# Side-chain replacements in a nanobody against CopZ

The target is the copper chaperone CopZ from the Terrabacteria group.

Target sequence: MRVRLQLAGMSCQHCVRAVTQALQGIAGVHAAEVSLEPQEAWVDYDPDQASLEAMRAAVEAEGYQVVAVDPVEG

Starting nanobody, numbered sequentially like the target: QVQLQESGGGLVQAGGSLRLSCAAAGRTSSLSAMGWFRQAPGKEREFVGTMGWTLGRTYYADSVKGRFIISRDNAKNTVYLQMNSLKPEDTAVYYCAAGDVTTYSERYYSYWGQGTQVTVSS

Predicted complex (target, then binder):
Amino acid sequence: MRVRLQLAGMSCQHCVRAVTQALQGIAGVHAAEVSLEPQEAWVDYDPDQASLEAMRAAVEAEGYQVVAVDPVEG
Amino acid sequence: QVQLQESGGGLVQAGGSLRLSCAAAGRTSSLSAMGWFRQAPGKEREFVGTMGWTLGRTYYADSVKGRFIISRDNAKNTVYLQMNSLKPEDTAVYYCAAGDVTTYSERYYSYWGQGTQVTVSS
């Protein structure tokens, strides 16, 4: 499955690396790609292992916000 | 430690198309984004578009959305800029850039090509 997370609070490339590592560390996340401008992440994941709540928690633990979660687009 | 080489620039009539290439060599494994910037005479260099290397997400300046398409060759560490419906205001030196993050700001791109001239005649 794939999801887009709209993010807020990131200001530099260090922030992007922190969020990328946090998302990639979730069991069941296959890949994560985080952009500074626009502030968003795209995540490929196994829904049986990884949850949207875990992704949100990981982002928030780094000090940033998930402001929207969007369905998969191709 | 990363070297970028643009190619494909030239002279084209308004309404025409042109495809630029950017080949990356050297220690490319740490790069997360490759993008395109351009600079017209007497103007500041401006963002054109960028691509994330992991999932291939692309982002474009408003002035080129729908006309320019970034793509890549997964086997060759090469990105392309397909420029369609070209206008005289697209005339500029086009630079390939590489860095750690997809962003509009050139300061986050650590490696740059030498530039290739694109001239769009009316």
């Amino acid at each position: 499955m794939r999801v887009r997370l709209q993010l807020a609070g990131m200001s530099c490339q260090h922030c992007v690396r922190a969020v990328t590592q946090a998302l990639q560390g979730i069991a069941g996340v296959h890949a994560a790609e985080v952009s500074l401008e626009p502030q968003e992440a795209w995540v490929d994941y196994d829904p049986d292992q990884a949850s949207l709540e875990a992704m949100r928690a990981a982002v928030e633990a780094e000090g940033y916000q998930v402001v929207a979660v969007d369905p998969v687009e191709g | 430690q990363v070297q970028l080489q643009e190619s494909g620039g030239g002279l084209v009539q308004a309404g025409g198309s042109l495809r630029l290439s950017c080949a990356a060599a050297g220690r490319t494994s740490s790069l997360s984004a490759m993008g395109w910037f351009r600079q017209a005479p007497g103007k500041e260099r401006e963002f054109v578009g960028t691509m994330g290397w992991t999932l291939g997400r692309t982002y474009y300046a408003d002035s080129v959305k729908g006309r320019f398409i970034i793509s890549r060759d997964n086997a060759k560490n090469t990105v392309y800029l397909q420029m369609n419906s070209l206008k005289p205001e697209d005339t500029a030196v086009y630079y390939c850039a590489a860095g750690d993050v997809t962003t509009y700001s050139e300061r986050y791109y650590s490696y740059w090509g030498q530039g290739t001239q694109v001239t769009v005649s009316s």

All structures and changes in binding described here come from computer predictions, not from experiments.

## CDR3 around target S35 and E37

The first variant carries Y104F in the binder's CDR3. Y104 packs against target E37 and P38, and its backbone hydrogen-bonds to E37. Predicted binding is essentially unchanged, so the starting design remains the incumbent, the best design so far. F104 keeps the same contacts, which suggests that the tyrosine hydroxyl contributes little.

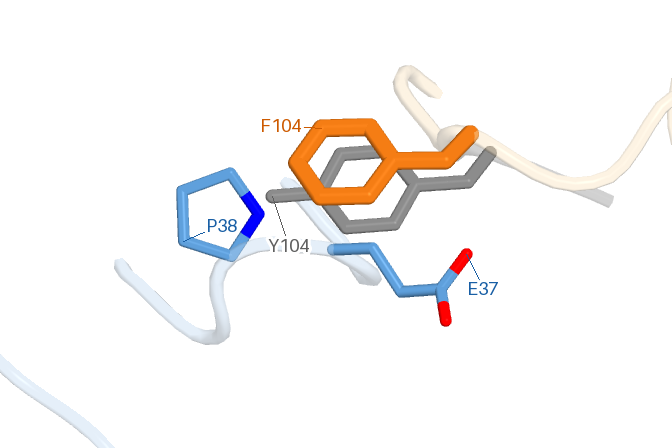
Y104F beside target E37 and P38, with the old side chain in gray, the new one in orange and target residues in blue. These views use one predicted model apiece and draw its polar contacts as dashes; the discussion ignores those that don't recur across predictions.

T102N replaces a threonine that hydrogen-bonds to target S35 through both side chain and backbone, and pairs backbone to backbone with target L36 and E37. The modelled interaction gets weaker, and T102 stays. N102 rests against S35 without hydrogen-bonding to it and keeps the pairing only with L36. Threonine branches at its beta carbon, which favors an extended backbone, and asparagine may hold that shape less well.

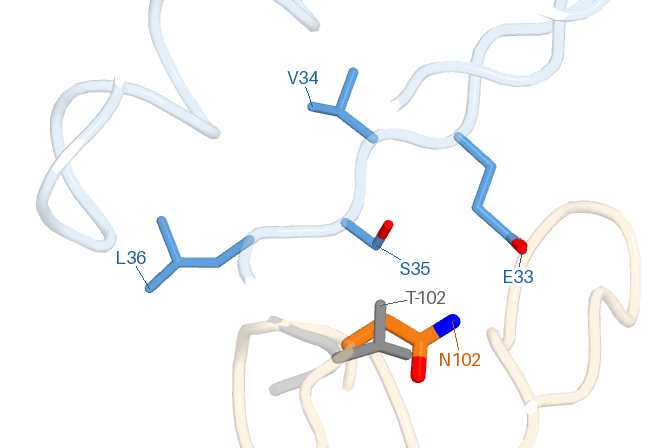
T102N with target E33, V34, S35 and L36.

S105T alters a serine whose side chain and backbone both hydrogen-bond to target E37. The replacement is predicted to boost binding, and this variant becomes the incumbent. T105 makes the same bonds, so the contacts do not explain the gain. Its extra methyl group may help orient the hydroxyl toward the carboxylate.

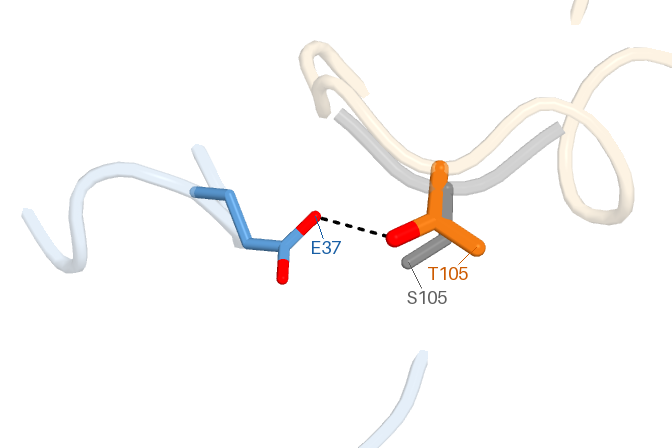
S105T with target E37.

In D100E+T103I, the original D100 forms a salt bridge with target R17, while T103 packs on and hydrogen-bonds to target E37. The variant is far less likely to bind, by the model, and is dropped. It has no reliably placed complex. Isoleucine lacks a hydroxyl for E37, and the longer glutamate may misalign the salt bridge, but either change could be responsible.

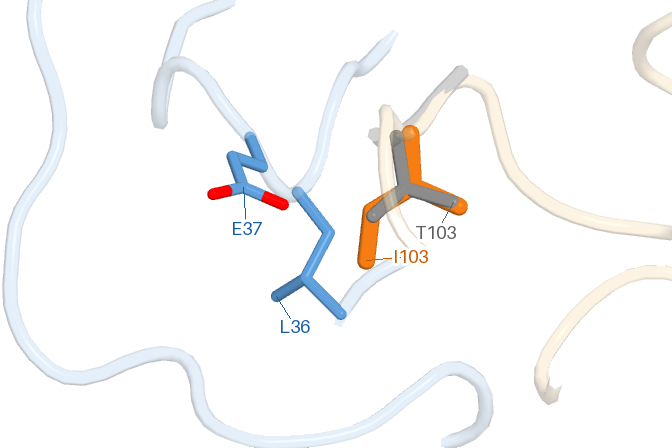
T103I with target L36 and E37.

## The CDR2 and CDR3 contact patches

L55F+R57I changes CDR2 residues that both lie against target E33 and W42 and hydrogen-bond to E33 through their backbones. Binder R57 also sits near the like charge of target R2. The pair is expected neither to help nor to hurt, and the incumbent stands. F55 spreads onto target R2, A31, A32, V43 and D44, whereas I57 retains only its packing on W42. Broader coverage and relief of charge repulsion may be offset by the lost contacts between position 57 and E33.

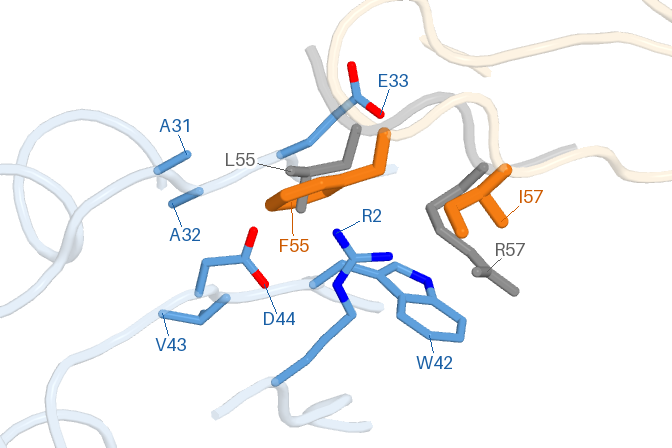
L55F+R57I with target R2, A31, A32, E33, W42, V43 and D44.

Y104R+Y108M removes two aromatic rings from CDR3. Y104 packs on target E37 and bonds to it through the backbone, and Y108 lies against target Q13 and L36. Predicted binding falls sharply, so both tyrosines stay. R104 still touches E37 but loses the backbone bond, and M108 only grazes target C12, Q13 and L36. Binder T102 also loses its backbone pairing with E37. Flexible chains probably support this loop less well than rings do, even when one offers a complementary charge.

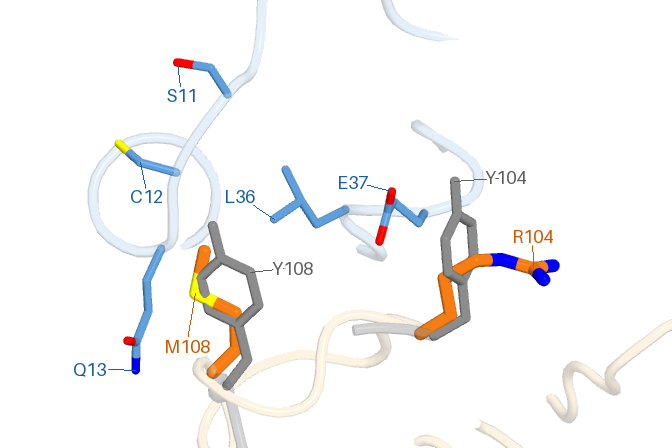
Y104R+Y108M with target S11, C12, Q13, L36 and E37.

T102I+R107D combines a replacement at the threonine that bonds to target S35, L36 and E37 with a charge reversal at R107, which has no persistent target contact. The modelled interaction gets stronger, and both replacements enter the incumbent. I102 gives up the side-chain hydrogen bond but keeps the backbone bonds and packs on target E33 and S35. D107 stays clear of the target. Isoleucine plausibly preserves threonine's branched shape while adding packing, although removing the arginine may also contribute.

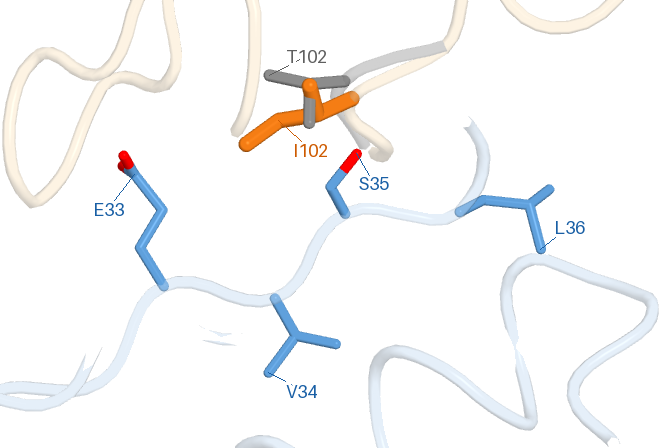
T102I with target E33, V34, S35 and L36.

L55V+R57P affects the CDR2 residues that cover target W42 and direct backbone hydrogen bonds at target E33. This combination is predicted to diminish binding greatly and is discarded. The model cannot settle on a bound arrangement. Proline has no backbone NH to donate to E33 and constrains the loop, while the shorter valine may fall short of W42.

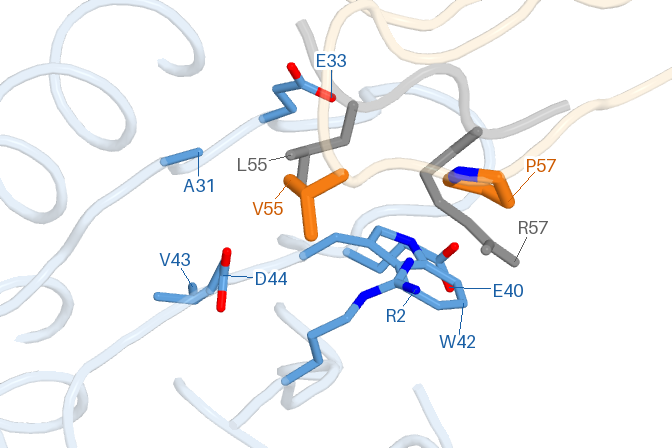
L55V+R57P with target R2, A31, E33, E40, W42, V43 and D44.

D107N neutralizes a binder residue that makes no lasting contact with CopZ. The variant is about as likely to bind as the incumbent, by the model, and D107 is retained. N107 is likewise out of contact. A negative charge here therefore seems unnecessary, though the earlier loss of a positive one could still matter.

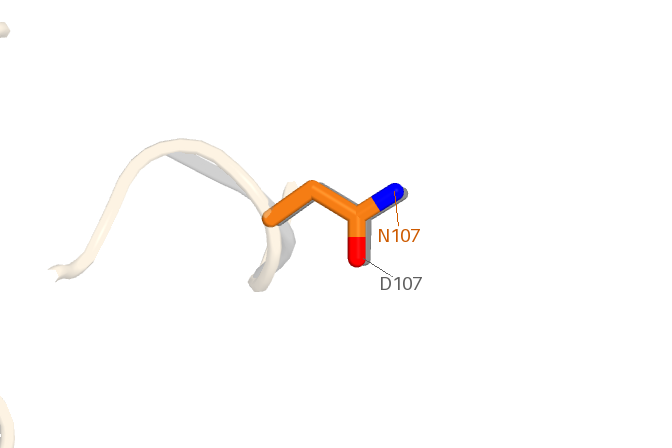
D107N, with no target residue close enough to be drawn.

S32D+W53L changes S32 in CDR1, which has no regular target contact, and W53 in CDR2, which meets target E33 only through a backbone hydrogen bond. The pair is expected to help and is carried forward. L53 keeps that bond, and D32 remains away from the target. Elsewhere, binder Y108 picks up packing on target Q13, while I102 loses its backbone bond to target S35. These shifts offer no clear explanation, and the effect may be an indirect one on loop shape, from either replacement.

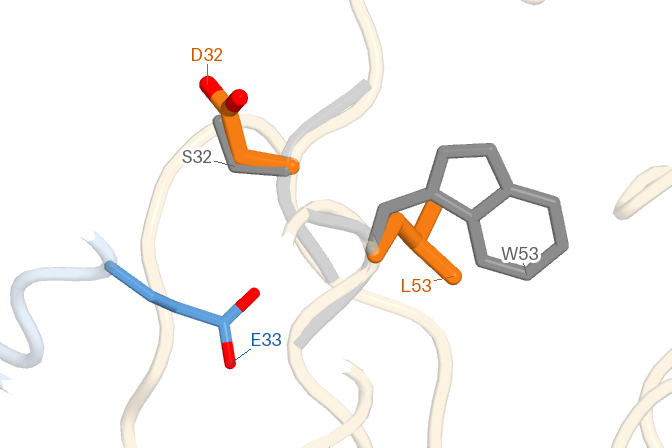
S32D+W53L with target E33.

## Binder contacts with the target's helix and loops

V101G+T103E replaces a valine that packs against target Q13, V16 and L36 and a threonine that hydrogen-bonds to target E37. By the model, the variant is much less likely to bind, and it is set aside. No dependable complex emerges. Glycine would leave the largely nonpolar patch uncovered and loosen the loop, and glutamate would put a negative charge beside E37.

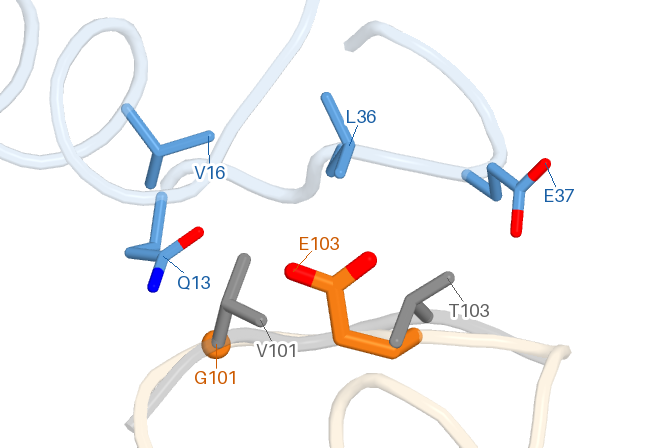
V101G+T103E laid onto the earlier design's pose, with target Q13, V16, L36 and E37.

T103Y+Y108R involves the same threonine, bonded to target E37, and a tyrosine that now hydrogen-bonds to the backbone of target S11 while packing on Q13 and L36. The change is expected to hurt severely, leaving the incumbent in place. The binder's position becomes uncertain. A tyrosine at 103 may be too long to place its hydroxyl as threonine does, and arginine is probably a poor substitute for a ring against target L36.

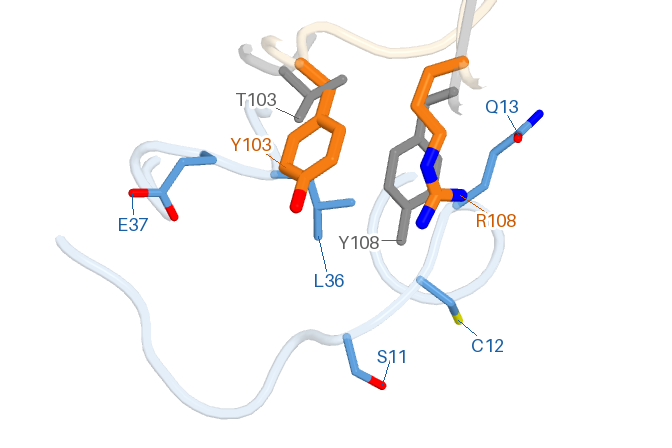
T103Y+Y108R with target S11, C12, Q13, L36 and E37.

Y59E+T105V spans CDR2 and CDR3. Y59 packs on target P38 and E40 and hydrogen-bonds to E40, and T105 bonds to target E37 through its hydroxyl and backbone. The modelled interaction gets far weaker, and neither replacement is kept. The prediction gives no trustworthy placement of the binder. Both changes remove a hydroxyl that serves a target carboxylate, and E59 would probably repel E40 as well.

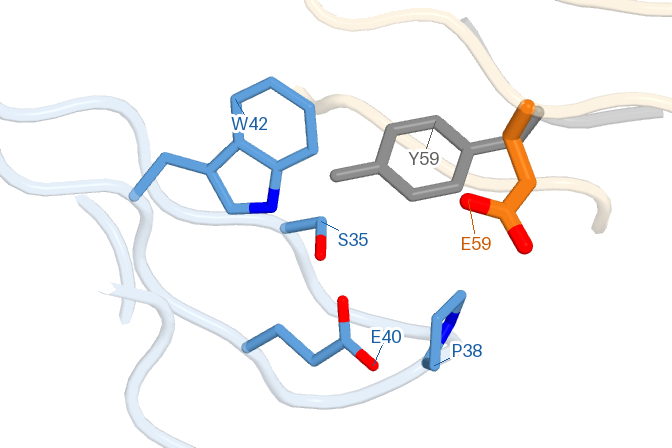
Y59E with target S35, P38, E40 and W42.

## Binder position 102 and its surroundings

In I102N+Y104K, the outgoing isoleucine packs on target E33 and S35 and pairs with the backbone of L36 and E37, while the tyrosine rests on E37. A large loss of binding is predicted, and the incumbent is unchanged. N102 loses the E33 packing and the E37 pairing, and K104 makes only glancing contact with target E37 and P38. Binder T103 also loses its bond to E37. The lost pairing echoes T102N, suggesting that asparagine again disturbs the backbone, with the missing ring perhaps adding to the cost.

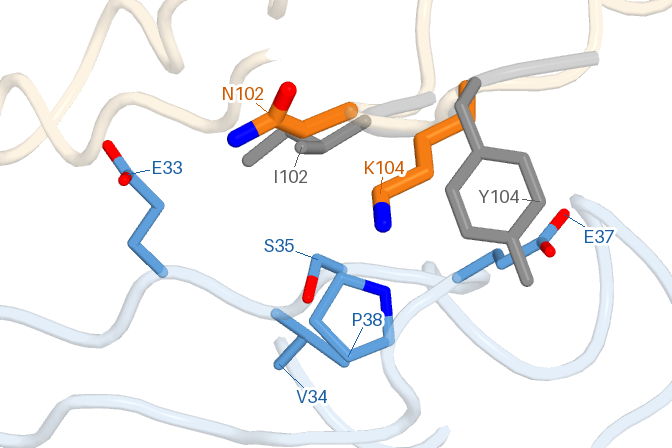
I102N+Y104K with target E33, V34, S35, E37 and P38.

R57F+I102L changes R57, which lies on target E33 and W42 near R2, together with the isoleucine set against the target's E33–E37 stretch. The pair is predicted to diminish binding substantially and is not adopted. F57 packs on target R2 and W42 and keeps its backbone bond to E33. L102 still packs on E33 and S35 and gains a backbone bond to S35, but no longer pairs with E37. Leucine branches farther from the backbone than isoleucine, which may account for that loss, although F57 could share responsibility for the outcome.

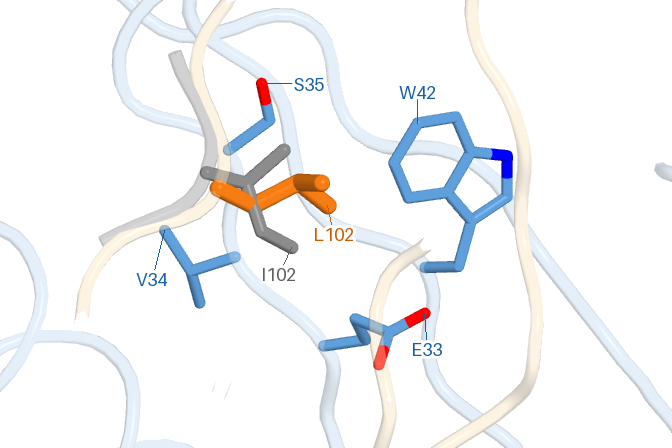
I102L with target E33, V34, S35 and W42.

T54A+I102L joins the same replacement of I102 to one at T54, which packs on target E33 and bonds to it through the backbone. Here too the modelled interaction gets much weaker, and the incumbent holds. A54 preserves the threonine's contacts, whereas L102 again lacks the backbone pairing with target E37. The recurrence points to leucine as a likely cause, but it is never tested alone.

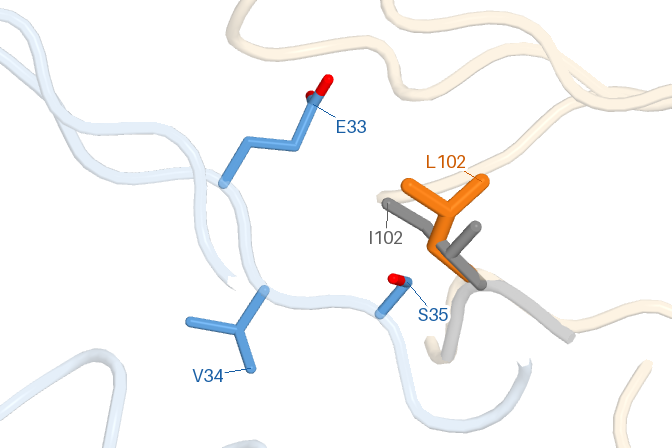
I102L with target E33, V34 and S35.

V101Y+Y104R enlarges the valine seated on target Q13, V16 and L36 and replaces the ring lying on target E37. The variant is far less likely to bind, by the model, and is rejected. Y101 touches Q13 and V16 but not L36. R104 still packs on E37, yet binder T105 loses its backbone bond to that residue. The bulky ring at 101 may displace the loop, and arginine may brace it less well than tyrosine.

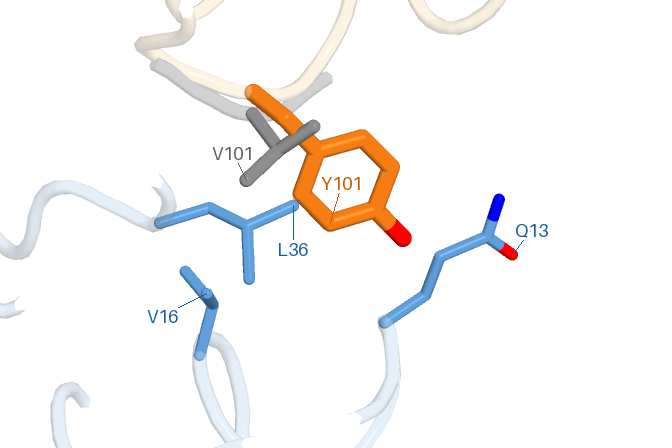
V101Y with target Q13, V16 and L36.

V101R+Y104D puts charges at the same positions, where V101 covers target Q13, V16 and L36 and Y104 meets target E37. These replacements are expected to hurt greatly and are not retained. No well-defined complex is predicted. Arginine would bring a long, charged chain into a mostly nonpolar site, and aspartate would probably repel E37.

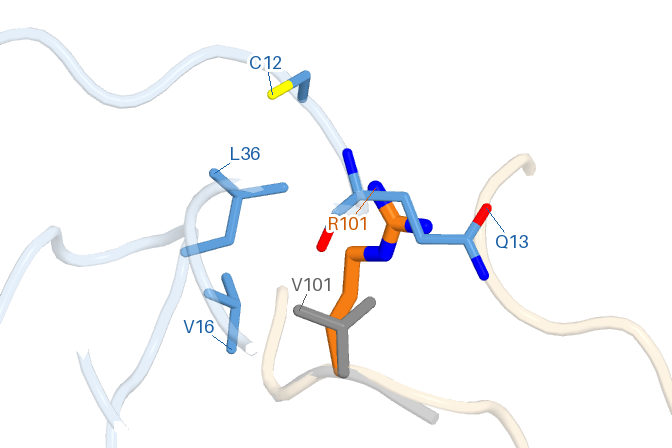
V101R with target C12, Q13, V16 and L36.

## The resulting complex

The best design overall carries S32D+W53L+T102I+S105T+R107D. It is far more likely to bind than the starting nanobody, by the model, and its interface is predicted with confidence.

Final sequence: QVQLQESGGGLVQAGGSLRLSCAAAGRTSSLDAMGWFRQAPGKEREFVGTMGLTLGRTYYADSVKGRFIISRDNAKNTVYLQMNSLKPEDTAVYYCAAGDVITYTEDYYSYWGQGTQVTVSS

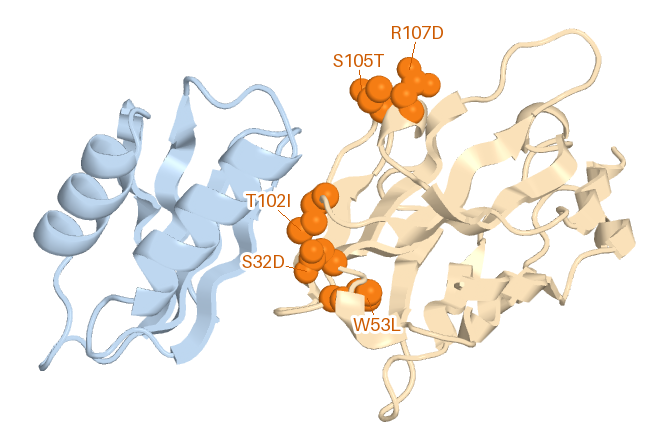
The whole final complex, with the target in pale blue, the binder in pale orange and the side chains that differ from the start as orange spheres.

## What CopZ wants from a binder

The predictions favor a CDR3 that pairs with the backbone of target L36 and E37 and surrounds the E37 carboxylate with hydrogen-bond donors. That means a beta-branched residue at binder position 102, isoleucine in the best design, and small hydroxyl side chains at 103 and 105, where threonine outperforms serine at the latter. Position 104 suits an aromatic ring, with or without a hydroxyl. On the helix side, the favored binder has a compact valine at 101 against target V16 and L36, D100 opposite target R17, and Y108 over target Q13 and L36.

In CDR2, the predictions favor backbone hydrogen bonds to target E33, substantial side chains at 55 and 57 over target W42, and Y59 bonded to target E40. Binder position 53 needs no large ring, and 107 needs no negative charge.

Features to avoid are asparagine or leucine at binder position 102, charged residues at 104, glycine or bulky residues at 101, proline at 57, loss of the ring at 108, and acidic side chains beside target E37 or E40. Apart from T102N, these cautions come from paired replacements, so the individual contributions remain inferred.